The target is the corrinoid adenosyltransferase MMAB.

Target sequence: MAVWGVGGRLGLRRCLRAGRLLSPRFQSRGPQGVEDGDRLQPSSKTPKIPKIYTKTGDKGFSSTFTGERRPKDDQVFEAVGTTDELSSAIGFAMELIEEKGHTFAEELQKIQCMLQDVGSALATPRSSARDAHLKHTAFAAGPILELEQWIDRYTSQLPPLTAFILPSGGKSSSALHFCRAVCRRAERRVVPLVQMGETDANVAKFLNRLSDYLFTLARYAAMKEGKREKIYKKSDPSD

Starting minibinder: MSLLEKYFRNGGKLSPEDVLDYLSRRVDEETLREVRELIERFPSKEEREEAARVAFVAYYQSPSNLLRNLRRYAQ

The two are predicted to dock like this:
């Protein structure tokens, strides 16, 4: 277990900070992960309830109901949580990749550190940042450019993609496709925060590019391991 | 019908016009112009349809790699 002493390289300690940001119970309210139970037909014609005024003396109900900052807090914590999940998925992929002797695991470690910076930016929404902390809401463009350079390098070594591929091609490639799926979910959680002005647009751009890097790297890993990526084909011969 | 549905119903054959229309709402004009030029490098209708399919697949699975992928396909 790499204690913080072994991760004494400060980069590893920075990489762990997002995990701590995930501790708060903010996630308890979560999005619609609830059993379908009845997805509460919210649009179902719920009767007009004058009962917002259900006996007002219940301050606990009133506090809980005011939700004025809760949905935004939930969005922040879902975005931070998905970023941490992405870093964890990348860590698992790196173990498989290192078993195969691939050197691009070093790029993935740098990405985990960049994800700590993403988590930090997400955890400091602009509307809640005091003036002295507004600097912590920014995300630099450099990591985006670095991803583009890495994509270019791997792309030059790959044949063009000519068909939809399925997430396959060995353990390294399959794990990287899983990371890509998590990354795309993280982007979906961040985009609304950007649209509300709470989060630097570079965070969403970074996640967008990272998912394309992970796709490219998954193809590269399959090729370097001599594995074939499976291609979607309709079973009907048609035509 | 969505372009993805057309892809699956037509065995992957997509007209360049349909793909360019799809991309016109999703990429900037400079990118769209280059995609059109790359597709038009192919002399036959069948080859242009295949290039259009390649552009659609690249964009759908890895959007920022559209031009990277299509340029290499058209070399």
């Amino acid at each position: 277990m790499a204690v913080w002493g072994v991760g004494g390289r400060l980069g590893l300690r920075r990489c762990l900070r997002a995990g701590r940001l995930l501790s708060p119970r903010f996630q308890s309210r979560g999005p619609q992960g609830v059993e379908d139970g009845d997805r509460l037909q919210p649009s179902s014609k719920t009767p007009k309830i004058p009962k917002i005024y259900t006996k007002t003396g219940d301050k606990g109900f009133s506090s809980t109901f005011t939700g004025e900052r809760r949905p935004k807090d939930d969005q922040v914590f879902e975005a931070v949580g998905t970023t941490d999940e992405l870093s964890s998925a990348i860590g698992f992929a790196m173990e498989l990749i290192e078993e195969k002797g691939h050197t691009f695991a070093e790029e993935l470690q740098k990405i985990q550190c960049m994800l700590q910076d993403v988590g930090s930016a997400l955890a400091t929404p602009r509307s809640s940042a005091r003036d002295a902390h507004l600097k912590h809401t920014a995300f630099a463009a450099g990591p985006i450019l670095e991803l583009e350079q890495w994509i270019d390098r791997y792309t030059s070594q790959l044949p063009p993609l000519t068909a939809f591929i399925l997430p396959s091609g060995g353990k390294s490639s399959s794990a990287l496709h899983f990371c890509r799926a998590v990354c795309r979910r993280a982007e979906r959680r961040v985009v609304p925060l950007v649209q509300m002005g709470e989060t630097d647009a570079n965070v969403a751009k970074f996640l967008n590019r990272l998912s394309d890097y992970l796709f490219t790297l998954a193809r590269y890993a399959a090729m370097k391991e001599g594995k074939r990526e499976k291609i979607y084909k309709k079973s009907d011969p048609s035509d | 019908m969505s372009l993805l549905e057309k892809y699956f119903r037509n065995g992957g054959k997509l007209s360049p016009e349909d793909v360019l229309d799809y991309l016109s709402r999703r990429v900037d004009e400079e990118t769209l112009r280059e995609v059109r030029e790359l597709i038009e490098r192919f002399p036959s209708k069948e080859e242009r349809e295949e290039a259009a399919r390649v552009a659609f697949v690249a964009y759908y699975q890895s959007p920022s790699n559209l031009l990277r992928n299509l340029r290499r396909y058209a070399q």

Every structure and every change in binding described here is a computed prediction rather than a measurement.

Problem: What happens when the starting binder takes the mutations Tyr60Ser/Ser62Arg/Arg68Asp?

Solution: Computed binding goes down, and the start remains the running best. Binder Arg68 lies against target Ile151 and forms a salt bridge with target Asp152; the short, negative Asp68 does neither. Binder Arg62 gains a salt bridge to target Asp212, but neighbouring Ser64 loses its hydrogen bonding there. Binder Ser60 still touches target Phe164. The lost polar contacts probably matter, though no mutation is isolated.

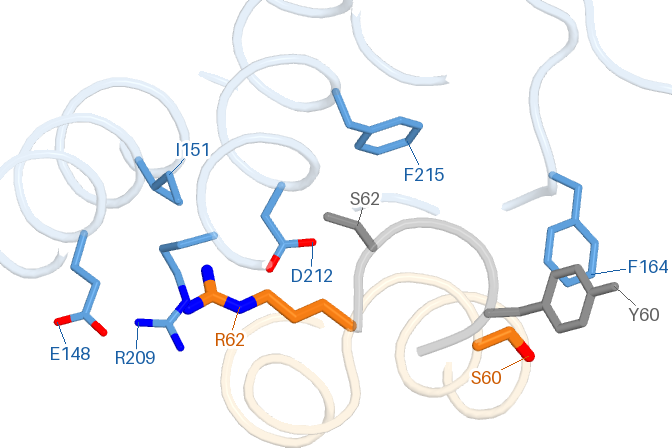
Ser62Arg and Tyr60Ser, with old side chains in gray, new ones in orange, and target residues including Phe164, Asp212 and Phe215 in blue. Only one of the repeated predictions is pictured each time, with dashes for its possible hydrogen bonds; only those that persist from model to model count as bonds in the text.

Problem: How does Val57Gln, in the binder's fourth helix, fare?

Solution: It ranks worse and is dropped. Valine sits against target Leu161, Ala163 and Phe164. Glutamine keeps those contacts, reaches target Thr162 and hydrogen bonds to the Leu161 backbone, yet binder Leu4 and Phe56 lose touch with Phe164. The longer polar side chain may disturb the hydrophobic cluster around that ring.

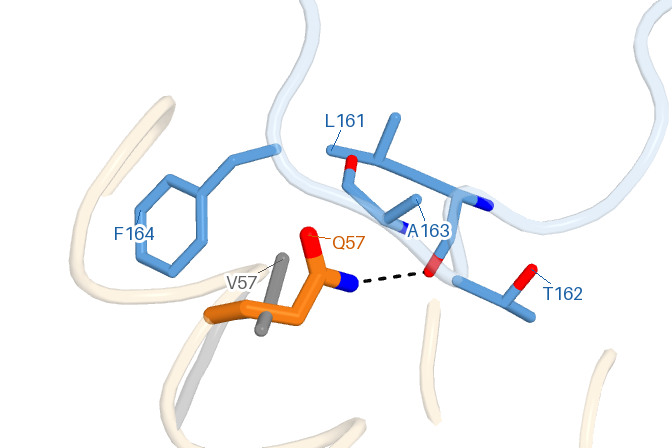
Val57Gln beside target Leu161 through Phe164, with the old binder laid onto the new pose.

Problem: What does Arg9Trp/Ala58Leu do?

Solution: Computed binding falls sharply, so neither mutation stays. Originally, binder Arg9 in the first helix only grazes target Lys234, and binder Ala58 in the fourth grazes target Leu161. Added bulk might crowd the interface, but this candidate cannot be placed reliably enough to tell.

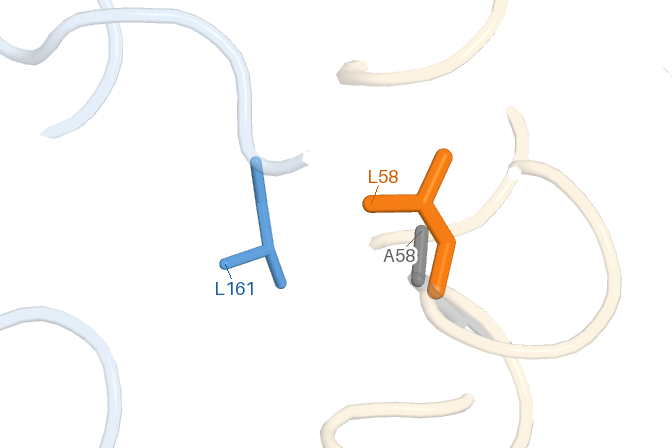
Ala58Leu next to target Leu161.

Problem: Where does Tyr7Phe/Arg53Ser/Arg72Pro rank?

Solution: It ranks worse than the start, which stays in place. Binder Phe7 touches target Phe164 as the tyrosine does, but binder Ser53 loses the hydrogen bond to the backbone of target Thr162. In the binder's fifth helix, Pro72 trades hydrogen bonding to the backbone of target Thr155 and Ser156 for contact with target Pro160. Proline may also strain the helix.

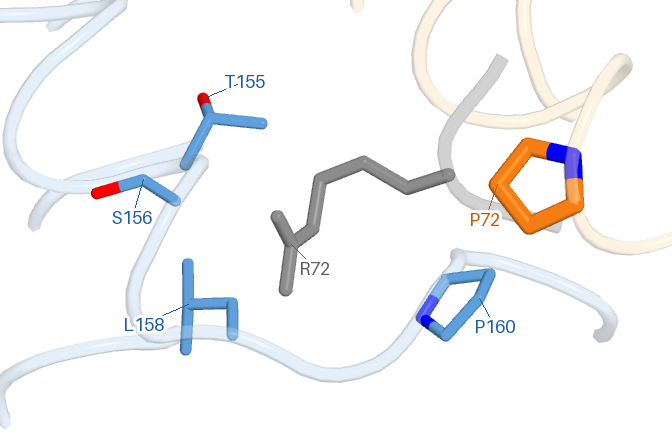
Arg72Pro with target Thr155, Ser156, Leu158 and Pro160.

Problem: What is the effect of Ser64Gly, in the loop between the binder's fourth and fifth helices?

Solution: Computed binding goes up, making this the running best. The serine's side-chain hydrogen bond to target Asp212 disappears, but the backbone bond remains, and binder Asn65 gains one to the Asp212 backbone. Glycine allows backbone angles that other residues resist, which may let the loop settle more comfortably.

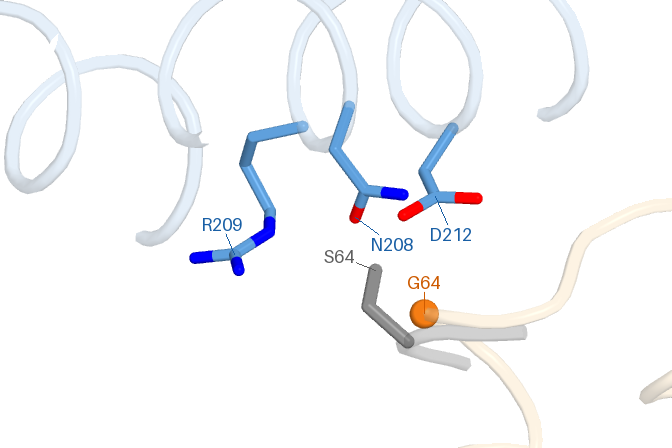
Ser64Gly near target Asn208, Arg209 and Asp212.

Problem: With Gly64 in place, how does Gln61Glu/Pro63Lys compare?

Solution: It ranks about the same and is not adopted. Binder Glu61 makes a salt bridge with target Arg180 but gives up glutamine's hydrogen bond to the backbone of target Ile165. The backbone of binder Lys63 bonds to target Asp212, while binder Asn65 loses its bond there. Gains and losses seem to cancel.

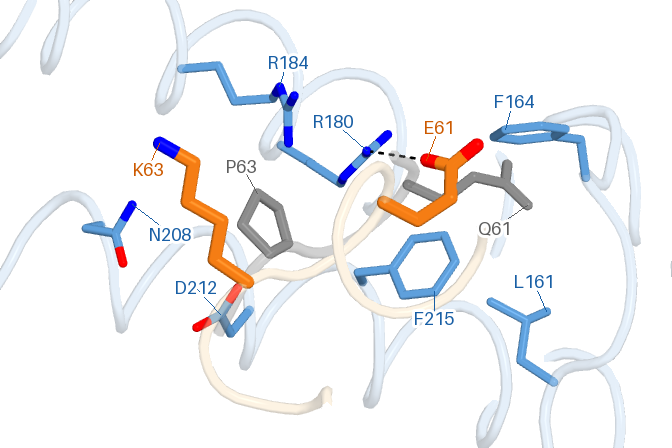
Gln61Glu and Pro63Lys among target residues including Arg180, Arg184 and Asp212.

Problem: What comes of Ser15Ala/Gln61Met?

Solution: This candidate is expected to be a stronger binder, and both mutations join the running best. Binder Met61 loses the hydrogen bond to target Ile165 but nestles against target Leu161 and Ile165 as well as Phe164 and Phe215. A flexible, nonpolar side chain suits such an oily patch. Binder position 15 makes no lasting contact in either form, so methionine is the likelier cause, though it is not tested alone.

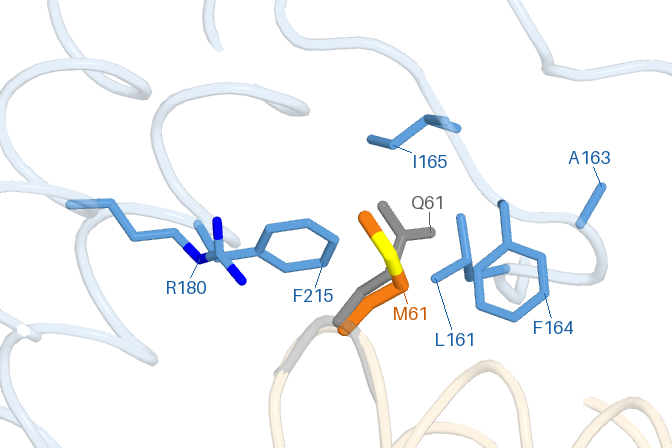
Gln61Met with target residues including Leu161, Phe164, Ile165 and Phe215.

Problem: How does the binder respond to Tyr73Phe in its fifth helix?

Solution: Computed binding is essentially unchanged, and tyrosine stays. Either ring rests on target Thr162, and phenylalanine also touches target Pro160. The hydroxyl appears to contribute little.

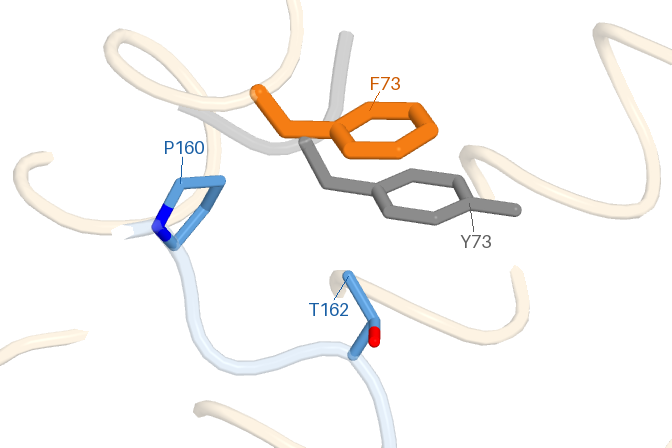
Tyr73Phe beside target Pro160 and Thr162.

Problem: What about Phe56Tyr in the fourth helix?

Solution: The ranking holds level, so the running best keeps Phe56. Both side chains lean on target Phe164, and the added hydroxyl finds no partner on the target. The ring contact seems to be what counts.

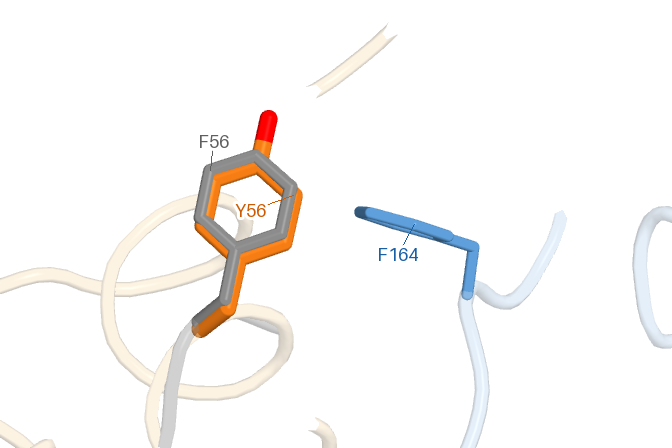
Phe56Tyr beside target Phe164.

Problem: What follows from Pro63Thr/Asn69Phe?

Solution: The candidate ranks far worse and is discarded, with no trustworthy bound structure. In the running best, binder Pro63 only brushes the target, whereas binder Asn69 fits against target Pro160 and Leu161 and hydrogen bonds to the Leu161 backbone. A bulky phenyl ring cannot make that bond, though losing proline's stiffness in the loop could also contribute.

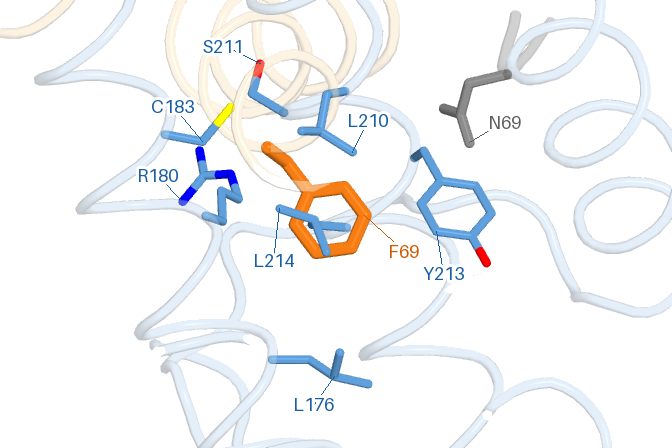
Asn69Phe laid onto the earlier design's pose, with target residues including Leu176, Arg180 and Leu214.

Problem: How does Arg53Thr/Asn65Asp/Arg72Thr perform?

Solution: Computed binding drops steeply, and the running best stands. Each mutation removes hydrogen bonding: binder position 53 to target Thr162, position 65 to target Asp212 and Thr216, and position 72 to target Thr155 and Leu158. Threonine probably lacks the reach of arginine, while aspartate cannot donate hydrogen bonds as asparagine does and may be repelled by Asp212.

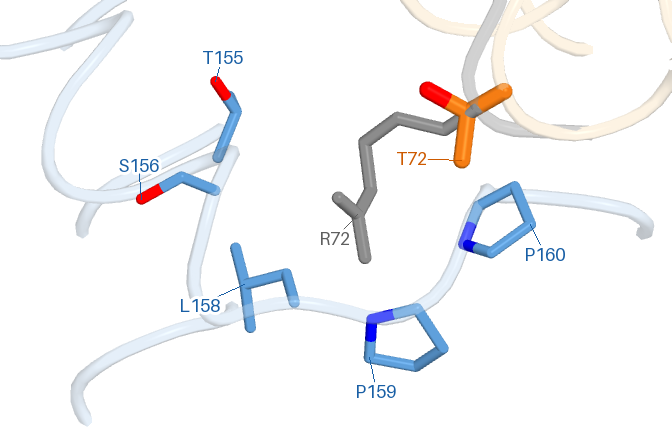
Arg72Thr with target residues including Thr155, Leu158 and Pro160.

Problem: Where does Tyr60Arg/Met61Ile/Gly64Ala land?

Solution: It is expected to be a much weaker binder and is set aside. Binder Arg60 still meets target Phe164, but the shorter, branched Ile61 no longer reaches target Phe164 or Ile165. Binder Ala64 loses the backbone bond to target Asp212, and binder Asn65 loses its hydrogen bonding too. Both the hydrophobic fit and the loop seem to suffer, in unknown proportions.

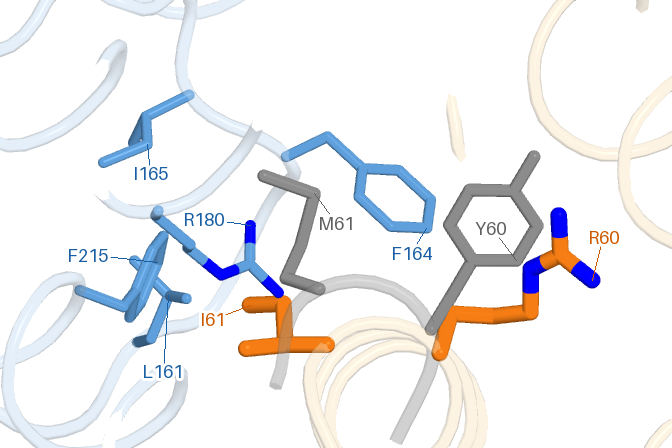
Met61Ile and Tyr60Arg with target residues including Phe164, Ile165 and Phe215.

Problem: What does Arg53Phe/Met61Leu/Asn69Ile bring?

Solution: It ranks far worse, and nothing carries forward. The prediction settles on no dependable placement, so new contacts cannot explain the result. Nonpolar replacements for binder Arg53 and Asn69 cannot reproduce their hydrogen bonds to the backbone of target Thr162 and Leu161, a plausible cost. Leucine at binder position 61 cannot be judged separately.

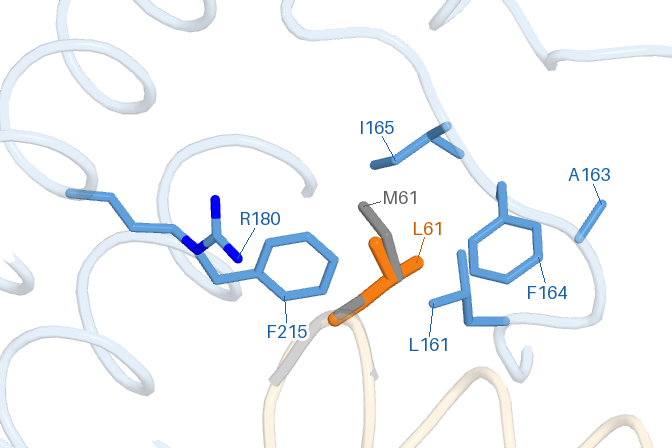
Met61Leu laid onto the earlier design's pose, near target Leu161, Phe164, Ile165 and Phe215.

Problem: How does Phe8Ile/Arg68Tyr/Asn69Ser turn out?

Solution: Computed binding goes far down, leaving the running best as it is. How this candidate sits on the target is uncertain. Binder Tyr68 has no charge to pair with target Asp152, binder Ser69 may be too short to reach the backbone of target Leu161, and binder Ile8 offers no ring to target Tyr232. Any of these could matter.

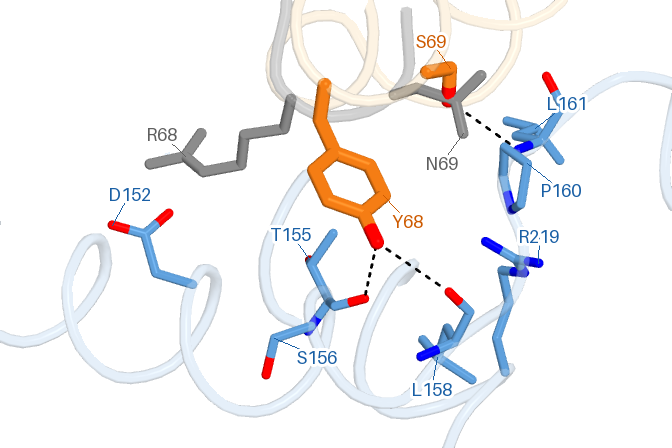
Arg68Tyr and Asn69Ser with target residues including Asp152, Pro160 and Leu161.

Problem: What happens with Glu5Asp/Phe8Trp/Tyr60Glu?

Solution: The candidate ranks better and becomes the running best, with all three mutations kept. In the binder's first helix, Trp8 retains contact with target Tyr232 and Lys234, and its larger ring system also reaches target Phe164. Binder Glu60 still touches Phe164, while position 5 has no lasting target contact before or after. Tryptophan's broader coverage is an appealing explanation, but its share is not isolated.

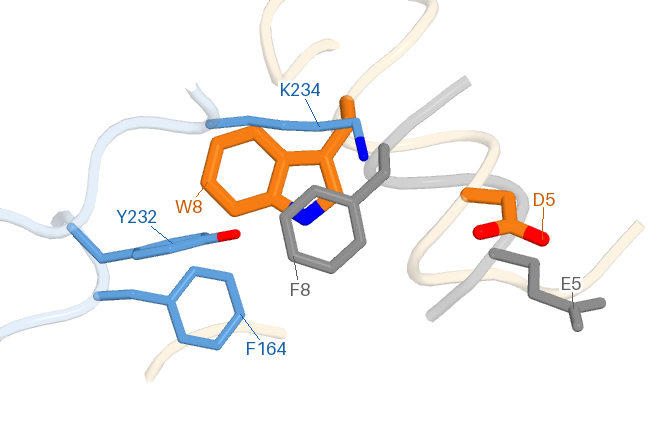
Phe8Trp and Glu5Asp with target Phe164, Tyr232 and Lys234.

Problem: On that background, what does Asn69Ile/Tyr73Phe do?

Solution: Computed binding goes down, so the pair is left behind. Binder Ile69 touches target Leu161 but loses the backbone hydrogen bond and the contact with target Pro160. The binder shifts, and its Arg72 lets go of target Thr155 and Ser156. Binder Phe73 keeps tyrosine's contacts and is neutral alone in an earlier candidate, which points to position 69.

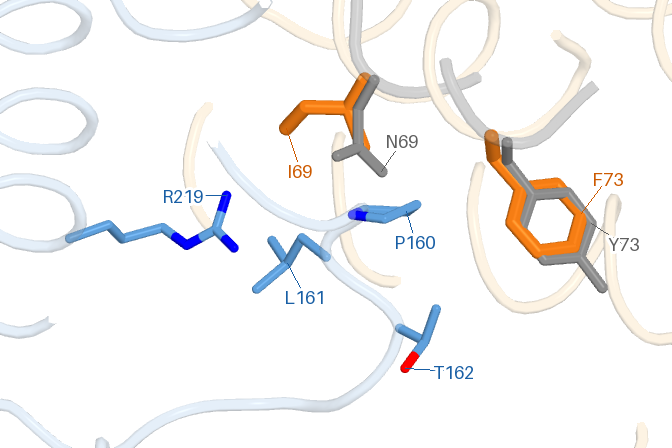
Asn69Ile and Tyr73Phe with target Pro160, Leu161, Thr162 and Arg219.

Problem: How does Leu4Glu/Ser62Arg compare with the running best?

Solution: A weaker binder is expected, and neither mutation is kept. Binder Glu4 loses leucine's contact with target Phe164. Binder Arg62 forms a salt bridge with target Asp212 but sits near the like-charged target Arg184, and hydrogen bonds from binder Met61, Gly64 and Asn65 are lost. As in the first candidate, arginine here comes with a disrupted loop network, suggesting that serine fits better.

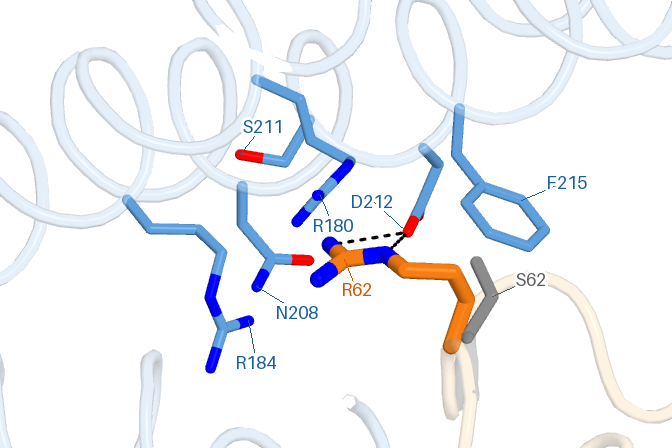
Ser62Arg among target residues including Arg184, Ser211, Asp212 and Phe215.

Problem: What is the result of Leu4Val/Arg68Pro/Arg72Leu?

Solution: It ranks far worse and is not retained. Binder Val4 falls out of contact with target Phe164, and binder Pro68 forfeits the salt bridge to target Asp152 while possibly distorting its helix. Binder Leu72 loses arginine's hydrogen bonding and lies against target Leu161, Thr162 and Ala163. The whole binder docks differently, perhaps because those arginines help set its orientation.

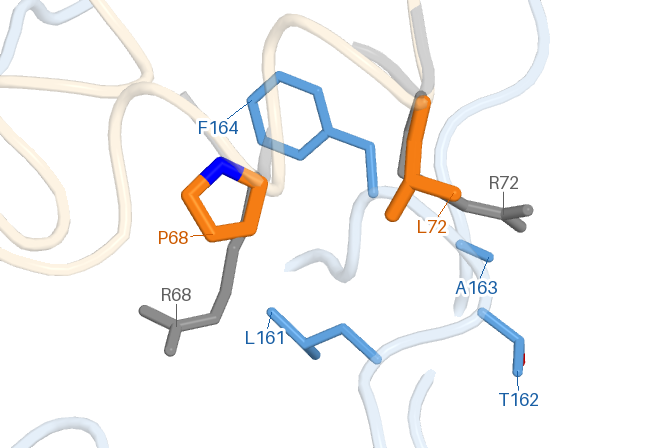
Arg72Leu and Arg68Pro with target Leu161 through Phe164, the old binder laid onto the new pose.

The best design overall carries Glu5Asp/Phe8Trp/Ser15Ala/Tyr60Glu/Gln61Met/Ser64Gly. It ranks far better than the start, and its interface is predicted with confidence.

Final sequence: MSLLDKYWRNGGKLAPEDVLDYLSRRVDEETLREVRELIERFPSKEEREEAARVAFVAYEMSPGNLLRNLRRYAQ

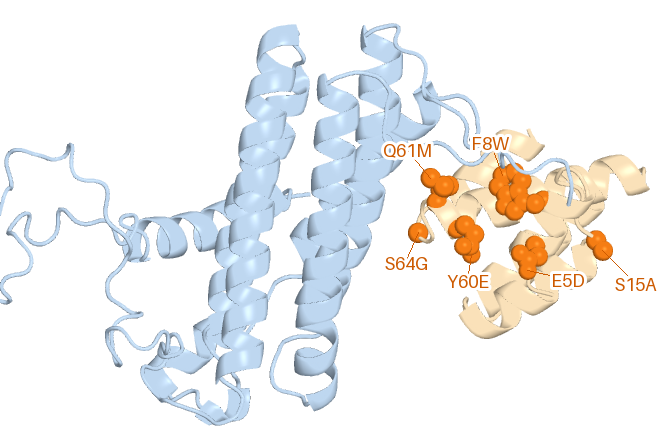
The final complex, with the target in pale blue, the binder in pale orange and side chains that differ from the start as orange spheres.

The predictions favor a binder that surrounds target Phe164 with mostly nonpolar side chains: Leu4, rings at positions 7, 8 and 56, a compact Val57, and a flexible Met61 that also reaches target Leu161, Ile165 and Phe215. Near target Asp212 and Thr216, they favor small binder loop residues, with Ser62, Gly64 and Asn65 supplying hydrogen bonds. Binder Arg53, Asn69 and Arg72 bond to exposed target backbone, and binder Arg68 pairs with target Asp152. Either phenylalanine or tyrosine serves at binder positions 56 and 73.

The predictions disfavor glutamine at binder position 57 and, judging from combined mutations only, arginine at 62, proline in the fifth helix, and replacing Leu4, Asn69 or the interface arginines. An added salt bridge or hydrogen bond is not expected to help when it costs the contacts around it.